A largely nonpolar helical surface beside an exposed strand poses a twofold chemical problem: a partner has to shield greasy side chains from water while satisfying any backbone groups it buries. The target presenting this site is a YgjP-like metallopeptidase domain-containing protein from Pseudoroseomonas, and the design is a 68-residue minibinder. Every structure here, and every gain, loss or neutral effect, is computed rather than measured.

Target sequence: MRQGAILVGGAAETLSAQVLDLLRDEASRRIRARVRRHAAQLGLAPRAVRLKDTRSRWGSCAPDGTLAFSWRLVMAPPWVLDHVVAHEVAHLRELNHSPRFWALLAGLNPHRASAQAWLRRHGPGLLRVG

Starting binder: DDDDDKLYLFFYFLLLFVDAIAKGKMNKKKFKKFEAKFSKFPNFPFLSFYYSGGNYKLKLIFSKKFLQ

Structure prediction before any mutation:
């Protein structure tokens, strides 16, 4: 028995599947934790949180309050992941990118400009891998 | 913590590694470059790089703490 360890290995196809599952599981844990923190700050809860392999968007918020995120966010800096989550959580209250929305987001996350710059520079490459 | 700040890079290199294997684009030179990149994460997970059955492979042991 390995103390707190997960063994990953095998043939190329099995290794790839194991690595993808590991990344998706880790993304789910990190994203859901940030969703809980930001939503609690607003006194809200999403209807659902889903992880997707969307290669065109980092996140979304449906009118019914369902949040969706790309699992590829686990390969972005923590402060970038936090920004994307805060952005979609803010949509639980403000659906449009109004001045009220931007004020709300600023209260949740102080890294908007830096995170947007990082995503512009590194995001396209990250979305294309795999 | 510095390790937490670098964890996203470890995940990115891991995805790049398996992508190269899946696409049949791994060779000895690339394999050594990946070994060097992963050596910058000394605190875990353990990585064992080897060649077997005509393929480059990775055995990886993650601590539960490291994943949570």
């Amino acid at each position: 028995m390995r103390q707190g360890a997960i063994l990953v290995g095998g043939a190329a196809e099995t290794l790839s599947a194991q690595v993808l599952d590991l990344l998706r599981d880790e993304a789910s844990r990190r994203i859901r934790a940030r969703v809980r923190r930001h939503a609690a700050q607003l006194g809200l809860a999403p209807r659902a949180v889903r992880l997707k392999d969307t290669r065109s968007r980092w996140g979304s918020c449906a009118p019914d309050g369902t949040l969706a995120f790309s699992w590829r966010l686990v390969m972005a800096p923590p402060w970038v992941l936090d920004h994307v989550v805060a952005h979609e959580v803010a949509h639980l209250r403000e659906l449009n990118h109004s001045p009220r929305f931007w004020a709300l987001l600023a209260g949740l996350n102080p890294h908007r400009a830096s995170a947007q710059a990082w995503l512009r520079r590194h995001g396209p490459g990250l979305l294309r891998v795999g | 913590d510095d390790d937490d700040d670098k964890l996203y890079l470890f995940f990115y290199f891991l995805l790049l590694f398996v992508d190269a294997i899946a696409k049949g684009k791994m060779n000895k030179k690339k394999f050594k470059k990946f070994e060097a990149k992963f050596s910058k994460f000394p605190n875990f997970p353990f990585l064992s790089f080897y060649y077997s059955g005509g393929n480059y492979k990775l055995k990886l042991i993650f601590s539960k703490k490291f994943l949570q």

Each candidate derives from the template, the best design so far. Replacements are always in the binder and carry forward only when a candidate becomes the template.

## Candidate 1

Lysine 64 to arginine alters a loop residue that rests against target Gly4 and shares a backbone hydrogen bond with it. Engineered into the template, it is predicted to preserve binding. Arg64 only grazes Gly4, while binder Leu58 gains target Leu15, possibly compensating.

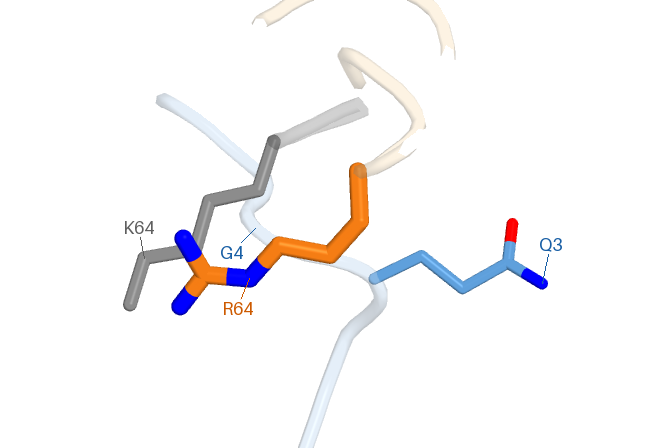
Lysine 64 to arginine near target Gln3 and Gly4, with the old side chain gray, the new orange and target residues blue. The close-ups each come from a single predicted structure, whose polar contacts are dashed; a bond that most other predictions lack is treated as absent in the text.

## Candidate 2

Leucine 58 to tyrosine enlarges a strand residue that skims target Val8, Gly9 and Leu15. The prediction is an improvement, and this becomes the template. The pose shifts and Tyr58 settles against target Leu15, probably burying more nonpolar surface.

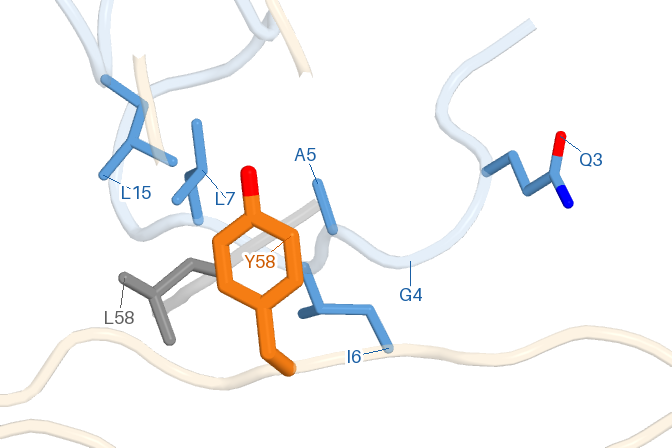
Leucine 58 to tyrosine, with target Ile6, Leu7 and Leu15.

## Candidate 3

Tyrosine 8 to lysine replaces a first-helix ring lying on target Met75, Ala76 and Pro77. With it introduced, predicted affinity falls sharply. No reliable pose emerges; a flexible, charged chain is probably a poor cover for this nonpolar patch.

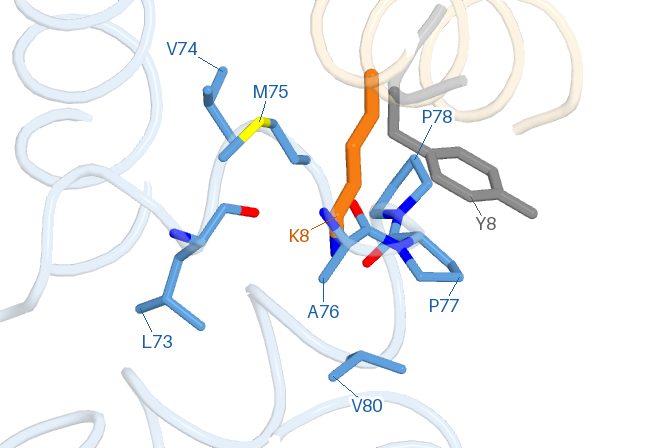
Tyrosine 8 to lysine, overlaid on the earlier pose near target Met75, Ala76 and Pro77.

## Candidate 4

Phenylalanine 11 to tyrosine, leucine 16 to isoleucine and lysine 59 to valine come together. Phe11 contacts target Leu22, Leu23, Glu26 and Val74, Leu16 meets target Val129, and Lys59 has no steady partner. The computed verdict is essentially no change. In a shifted pose, Tyr11 loses only Leu22, Ile16 keeps Val129 and Val59 reaches target Leu7, suggesting broadly equivalent packing.

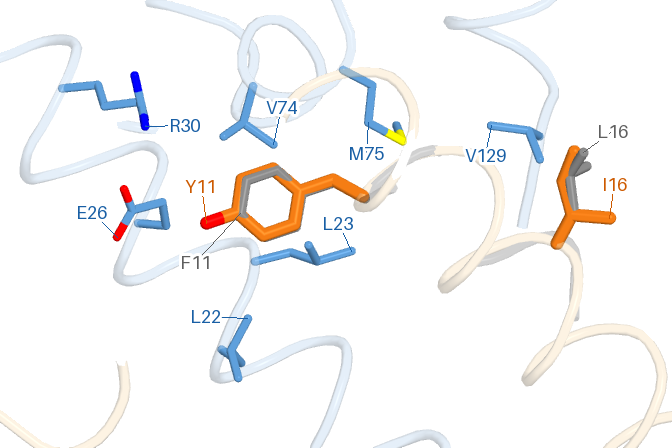
Phenylalanine 11 to tyrosine and leucine 16 to isoleucine, with target Leu23, Val74 and Val129.

## Candidate 5

Phenylalanine 11 to isoleucine exchanges that same ring, set among target Leu22, Leu23, Glu26 and Val74. Against the template, modelled binding is far weaker. The binder cannot be placed confidently, perhaps because a shorter, β-branched side chain cannot fill the ring's space.

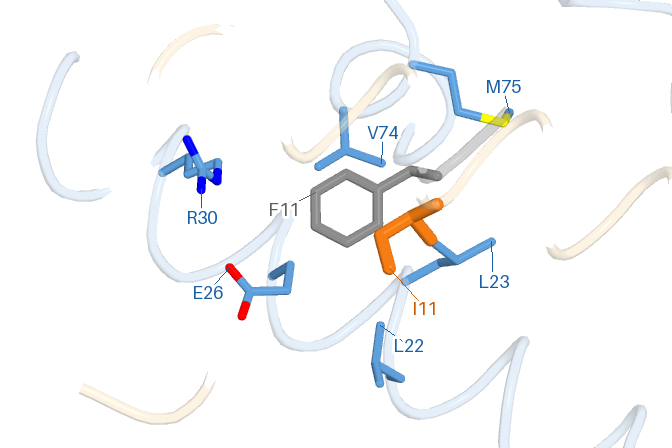
Phenylalanine 11 to isoleucine, overlaid on the earlier pose near target Leu23, Glu26 and Val74.

## Candidate 6

This candidate combines alanine 22 to lysine, leucine 60 to isoleucine and glutamine 68 to asparagine. Ala22 grazes target Ser16, Leu60 contacts target Leu15, and Gln68 lacks a steady contact. Binding is expected to increase, and all three enter the template.

The pose shifts: Lys22 rests on Ser16, Asn68 brushes target Arg29, and Ile60 adds packing and a backbone hydrogen bond with target Val8. Binder Tyr58 also bonds to the backbone of target Gly10. Better strand pairing may contribute, though no replacement is isolated.

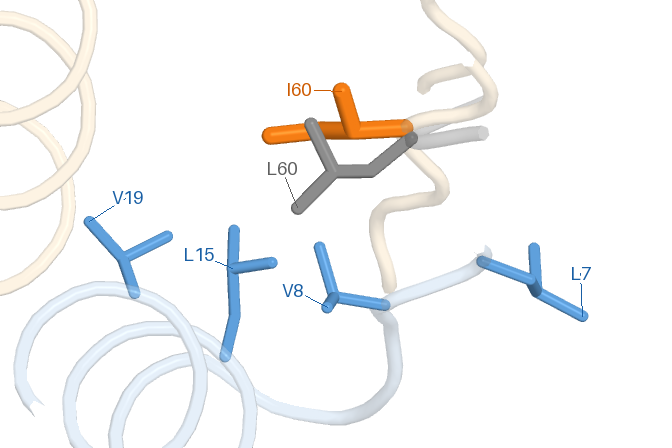
Leucine 60 to isoleucine, with target Val8 and Leu15.

## Candidate 7

Aspartate 5 to glutamate and glycine 54 to lysine accompany tyrosine 58 to leucine. Asp5 skims target Pro78, Gly54 has no steady partner, and Tyr58 engages target Gly10 and Leu15. Together they tighten predicted binding, giving a new template.

In another shifted pose, Glu5 still skims Pro78, Lys54 brushes target Gly10 to Ala12, and Leu58 pairs with target Val8. Binder Leu14, Phe17 and Val18 gain target Leu23, Leu15 and Leu20, respectively, although some other helix contacts lapse. The preferred residue at position 58 may depend on its surroundings.

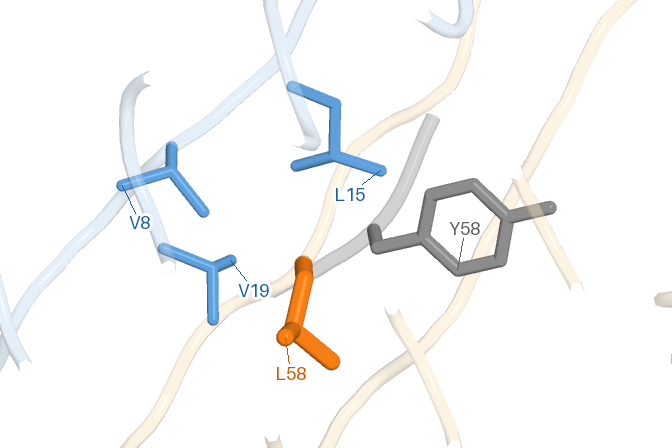
Tyrosine 58 to leucine near target Val8, Leu15 and Val19, with the old binder overlaid on the new pose.

## Candidate 8

Phenylalanine 11 to tyrosine joins phenylalanine 49 to leucine and leucine 67 to isoleucine. Only Phe11 has steady contacts, with target Leu23, Glu26 and Val74. The prediction is no appreciable change from the template. Tyr11 adds target Leu22, Ile67 meets target Gln3 and Leu49 stays unengaged; gains and losses elsewhere may cancel.

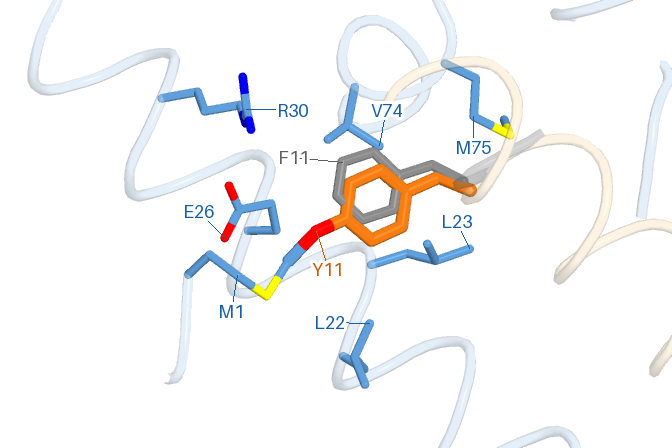
Phenylalanine 11 to tyrosine, with target Leu22, Leu23, Glu26 and Val74.

## Candidate 9

Leucine 15 to alanine shortens a binder side chain lying against target Met75 and Val129. With it introduced, computed affinity drops steeply. Ala15 scarcely reaches either, and neighbouring helix contacts disappear, suggesting an unfilled hydrophobic cavity.

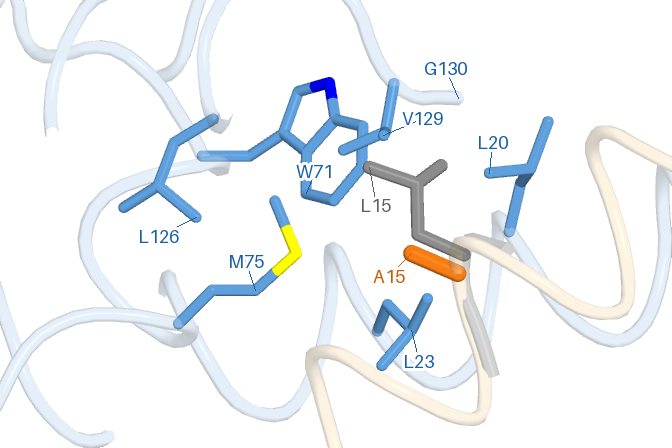
Leucine 15 to alanine, with target Leu23, Met75 and Val129.

## Candidate 10

The replacements are aspartate 4 to glutamate, glutamate 35 to aspartate and proline 42 to lysine. Asp4 grazes target Arg30 and Pro78; the others lack steady contacts. The modelled verdict is impairment. Glu4 forms a salt bridge with Arg30, but binder Leu14, Phe17 and Val18 lose the contacts acquired in candidate 7, which may outweigh it.

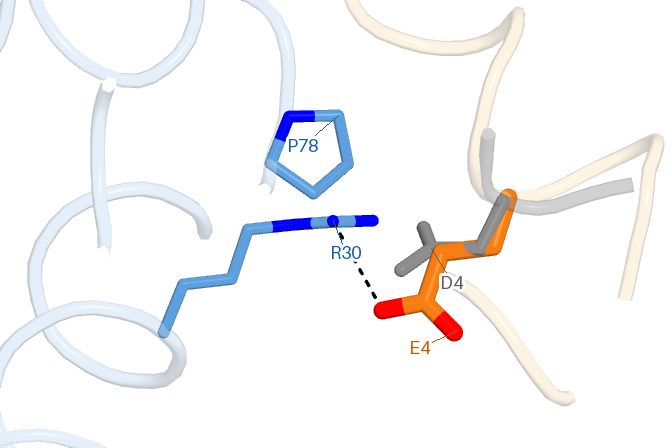
Aspartate 4 to glutamate, with target Arg30 and Pro78.

## Candidate 11

Glutamate 5 to asparagine accompanies tyrosine 56 to leucine and phenylalanine 62 to methionine. Glu5 skims target Pro78. Tyr56 covers target Ala12 and Leu15, Phe62 covers target Ile6, and their backbones bond to target Gly10 and Gly4, respectively. Relative to the template, predicted binding is much weaker. Asn5 still skims Pro78, but Leu56 and Met62 make only glancing contacts, so lost packing and backbone bonds are plausible causes.

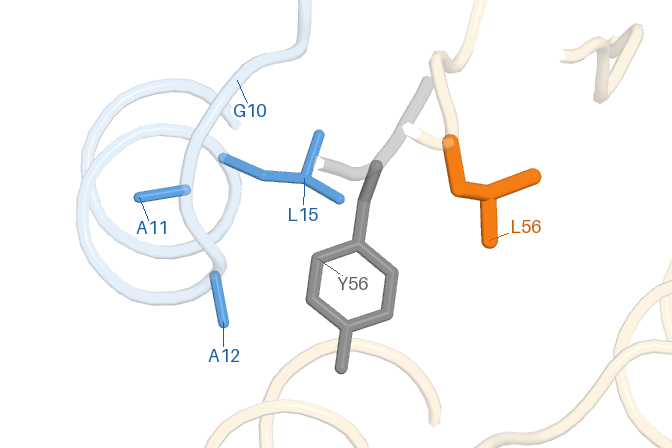
Tyrosine 56 to leucine, with target Gly10, Ala12 and Leu15.

## Candidate 12

Here glutamate 5 to aspartate joins leucine 15 to methionine and isoleucine 61 to methionine. Binder Leu15 contacts target Met75 and Val129, while Glu5 brushes target Pro78 and Ile61 target Gly4 and Ala5. Binding is expected to decrease greatly. Met15 adds target Leu23 and Met61 settles on Ala5, yet the helix contacts from candidate 7 vanish. The longer side chains may disturb how the helix sits.

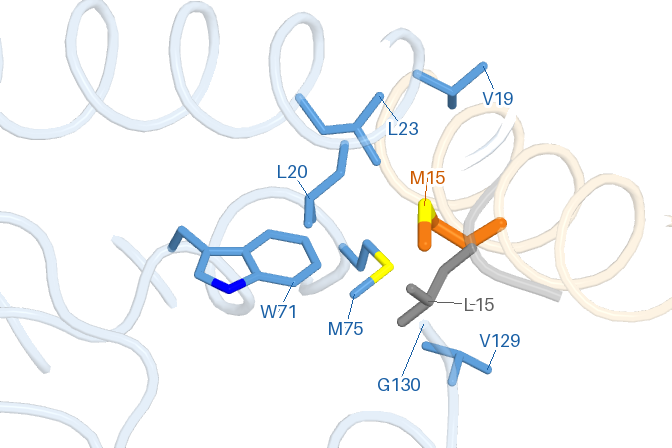
Leucine 15 to methionine, with target Leu23, Met75 and Val129.

## Candidate 13

Tyrosine 8 to isoleucine, isoleucine 21 to methionine and lysine 22 to tyrosine all alter the first helix. Tyr8 covers target Met75 to Pro77, Ile21 target Ala12 and Leu15, and Lys22 target Ser16. Built into the template, they greatly loosen predicted binding. No dependable pose remains, echoing candidate 3 and implicating the lost Tyr8 ring without isolating it.

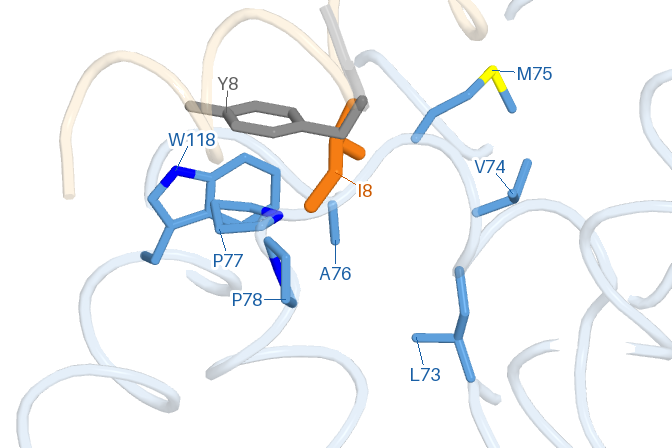
Tyrosine 8 to isoleucine, overlaid on the earlier pose near target Met75, Ala76 and Pro77.

## Candidate 14

This candidate carries lysine 59 to phenylalanine, phenylalanine 62 to tyrosine and lysine 65 to leucine. Lys59 contacts target Leu7, Phe62 engages target Gly4 and Ile6, and Lys65 grazes target Met1. The prediction is a large regression. Phe59 keeps Leu7, Leu65 has no steady partner, and Tyr62 meets target Ile6 and Leu22 without the Gly4 backbone bond. That loss, with reduced packing by binder Leu14 and Phe17, may be responsible.

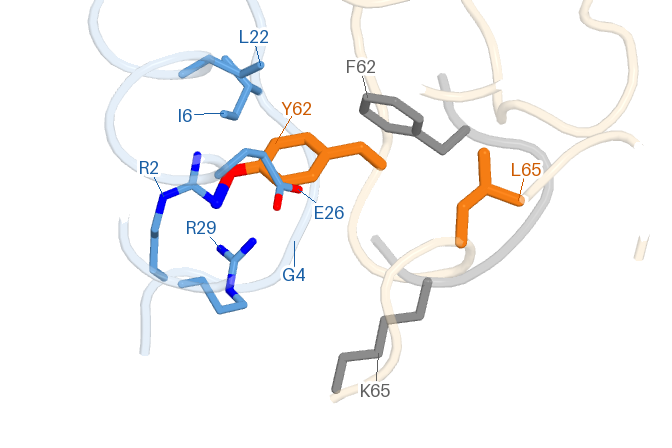
Phenylalanine 62 to tyrosine and lysine 65 to leucine near target Gly4, Ile6 and Leu22, with the old binder overlaid on the new pose.

## Candidate 15

Phenylalanine 11 to tyrosine now appears alone, at the contact with target Leu23, Glu26 and Val74. With it introduced, modelled affinity holds steady. Tyr11 keeps these partners and hydrogen-bonds to Glu26, a gain perhaps offset by the cost of shedding water.

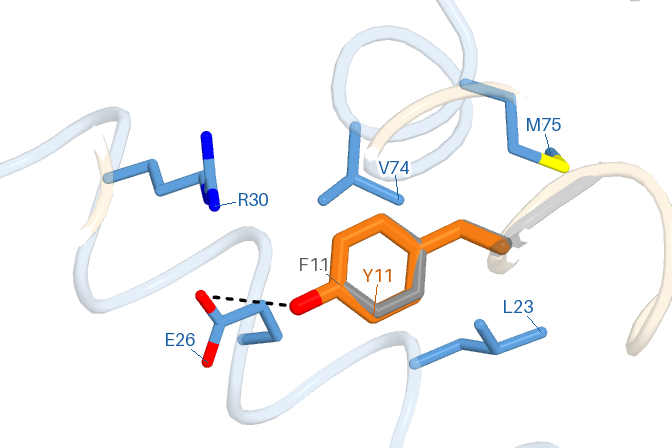
Phenylalanine 11 to tyrosine, with target Leu23, Glu26 and Val74.

## Candidate 16

Leucine 67 to isoleucine changes a loop residue with no steady target contact. The computed verdict is impairment. Ile67 meets target Gly4, binder Leu15 gains target Trp71, and binder Asp19 loses target Val129. These contacts do not clearly explain the decline, or its absence in candidate 8.

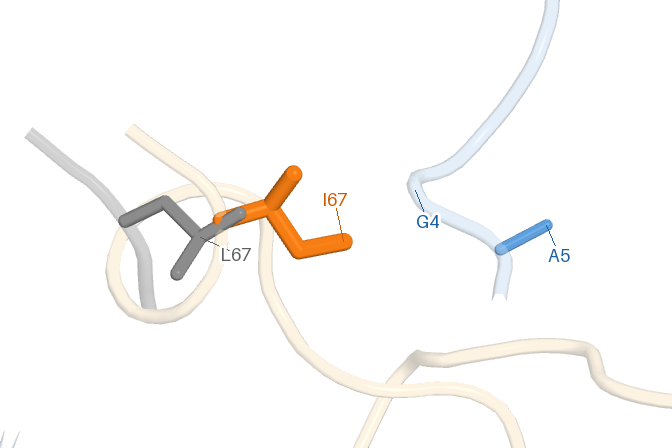
Leucine 67 to isoleucine near target Gly4 and Ala5, with the old binder overlaid on the new pose.

## Candidate 17

Aspartate 4 to glutamate joins isoleucine 60 to leucine and isoleucine 61 to threonine. Asp4 brushes target Arg30 and Pro78, Ile60 pairs with target Ile6, and Ile61 skims target Gly4 and Ala5. Against the template, predicted binding is far weaker. Glu4 forms the Arg30 salt bridge, Leu60 keeps its pairing and adds target Leu7, and Thr61 grazes Ala5. The helix contacts from candidate 7 lapse again, but candidate 8 tolerates that loss, so the explanation is incomplete.

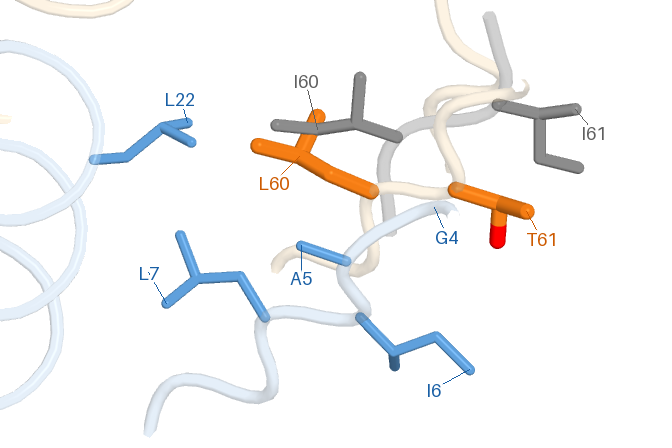
Isoleucine 60 to leucine and isoleucine 61 to threonine, with target Ala5, Ile6 and Leu7.

## The resulting design

Candidate 7 is the best overall, with a confidently modelled interface and far better predicted binding than the start. It carries Glu5, Lys22, Lys54, Ile60 and Asn68, with position 58 restored to leucine.

Final binder: DDDDEKLYLFFYFLLLFVDAIKKGKMNKKKFKKFEAKFSKFPNFPFLSFYYSGKNYKLKIIFSKKFLN

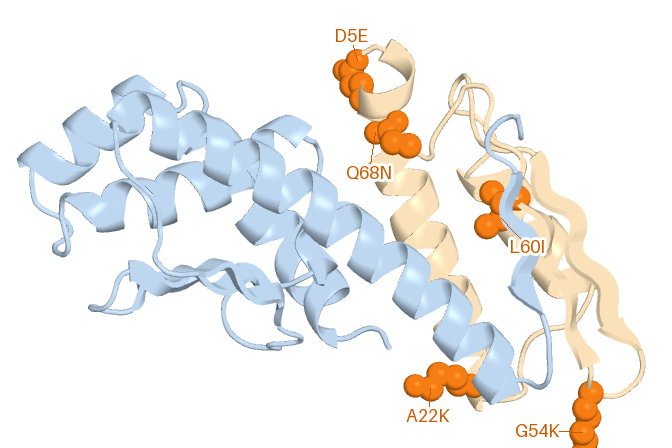
The final complex, with the target pale blue, the binder pale orange and side chains differing from the start as orange spheres.

The predictions favor a binder that lays a hydrophobic helix across the target's helices and pairs a strand with target Gly4 to Gly10. On the binder's helix, they favor tyrosine at 8, phenylalanine or tyrosine at 11 and leucine at 15, supported by nonpolar side chains at 14, 17, 18 and 21. Along its strand and the adjoining loop, Tyr56, Leu58, Ile60 and Phe62 supply the backbone bonds; the case for keeping Tyr56 and Phe62 rests on combined replacements. The predictions disfavor removing the rings at 8 or 11, shrinking binder Leu15, and trading established packing for a peripheral salt bridge.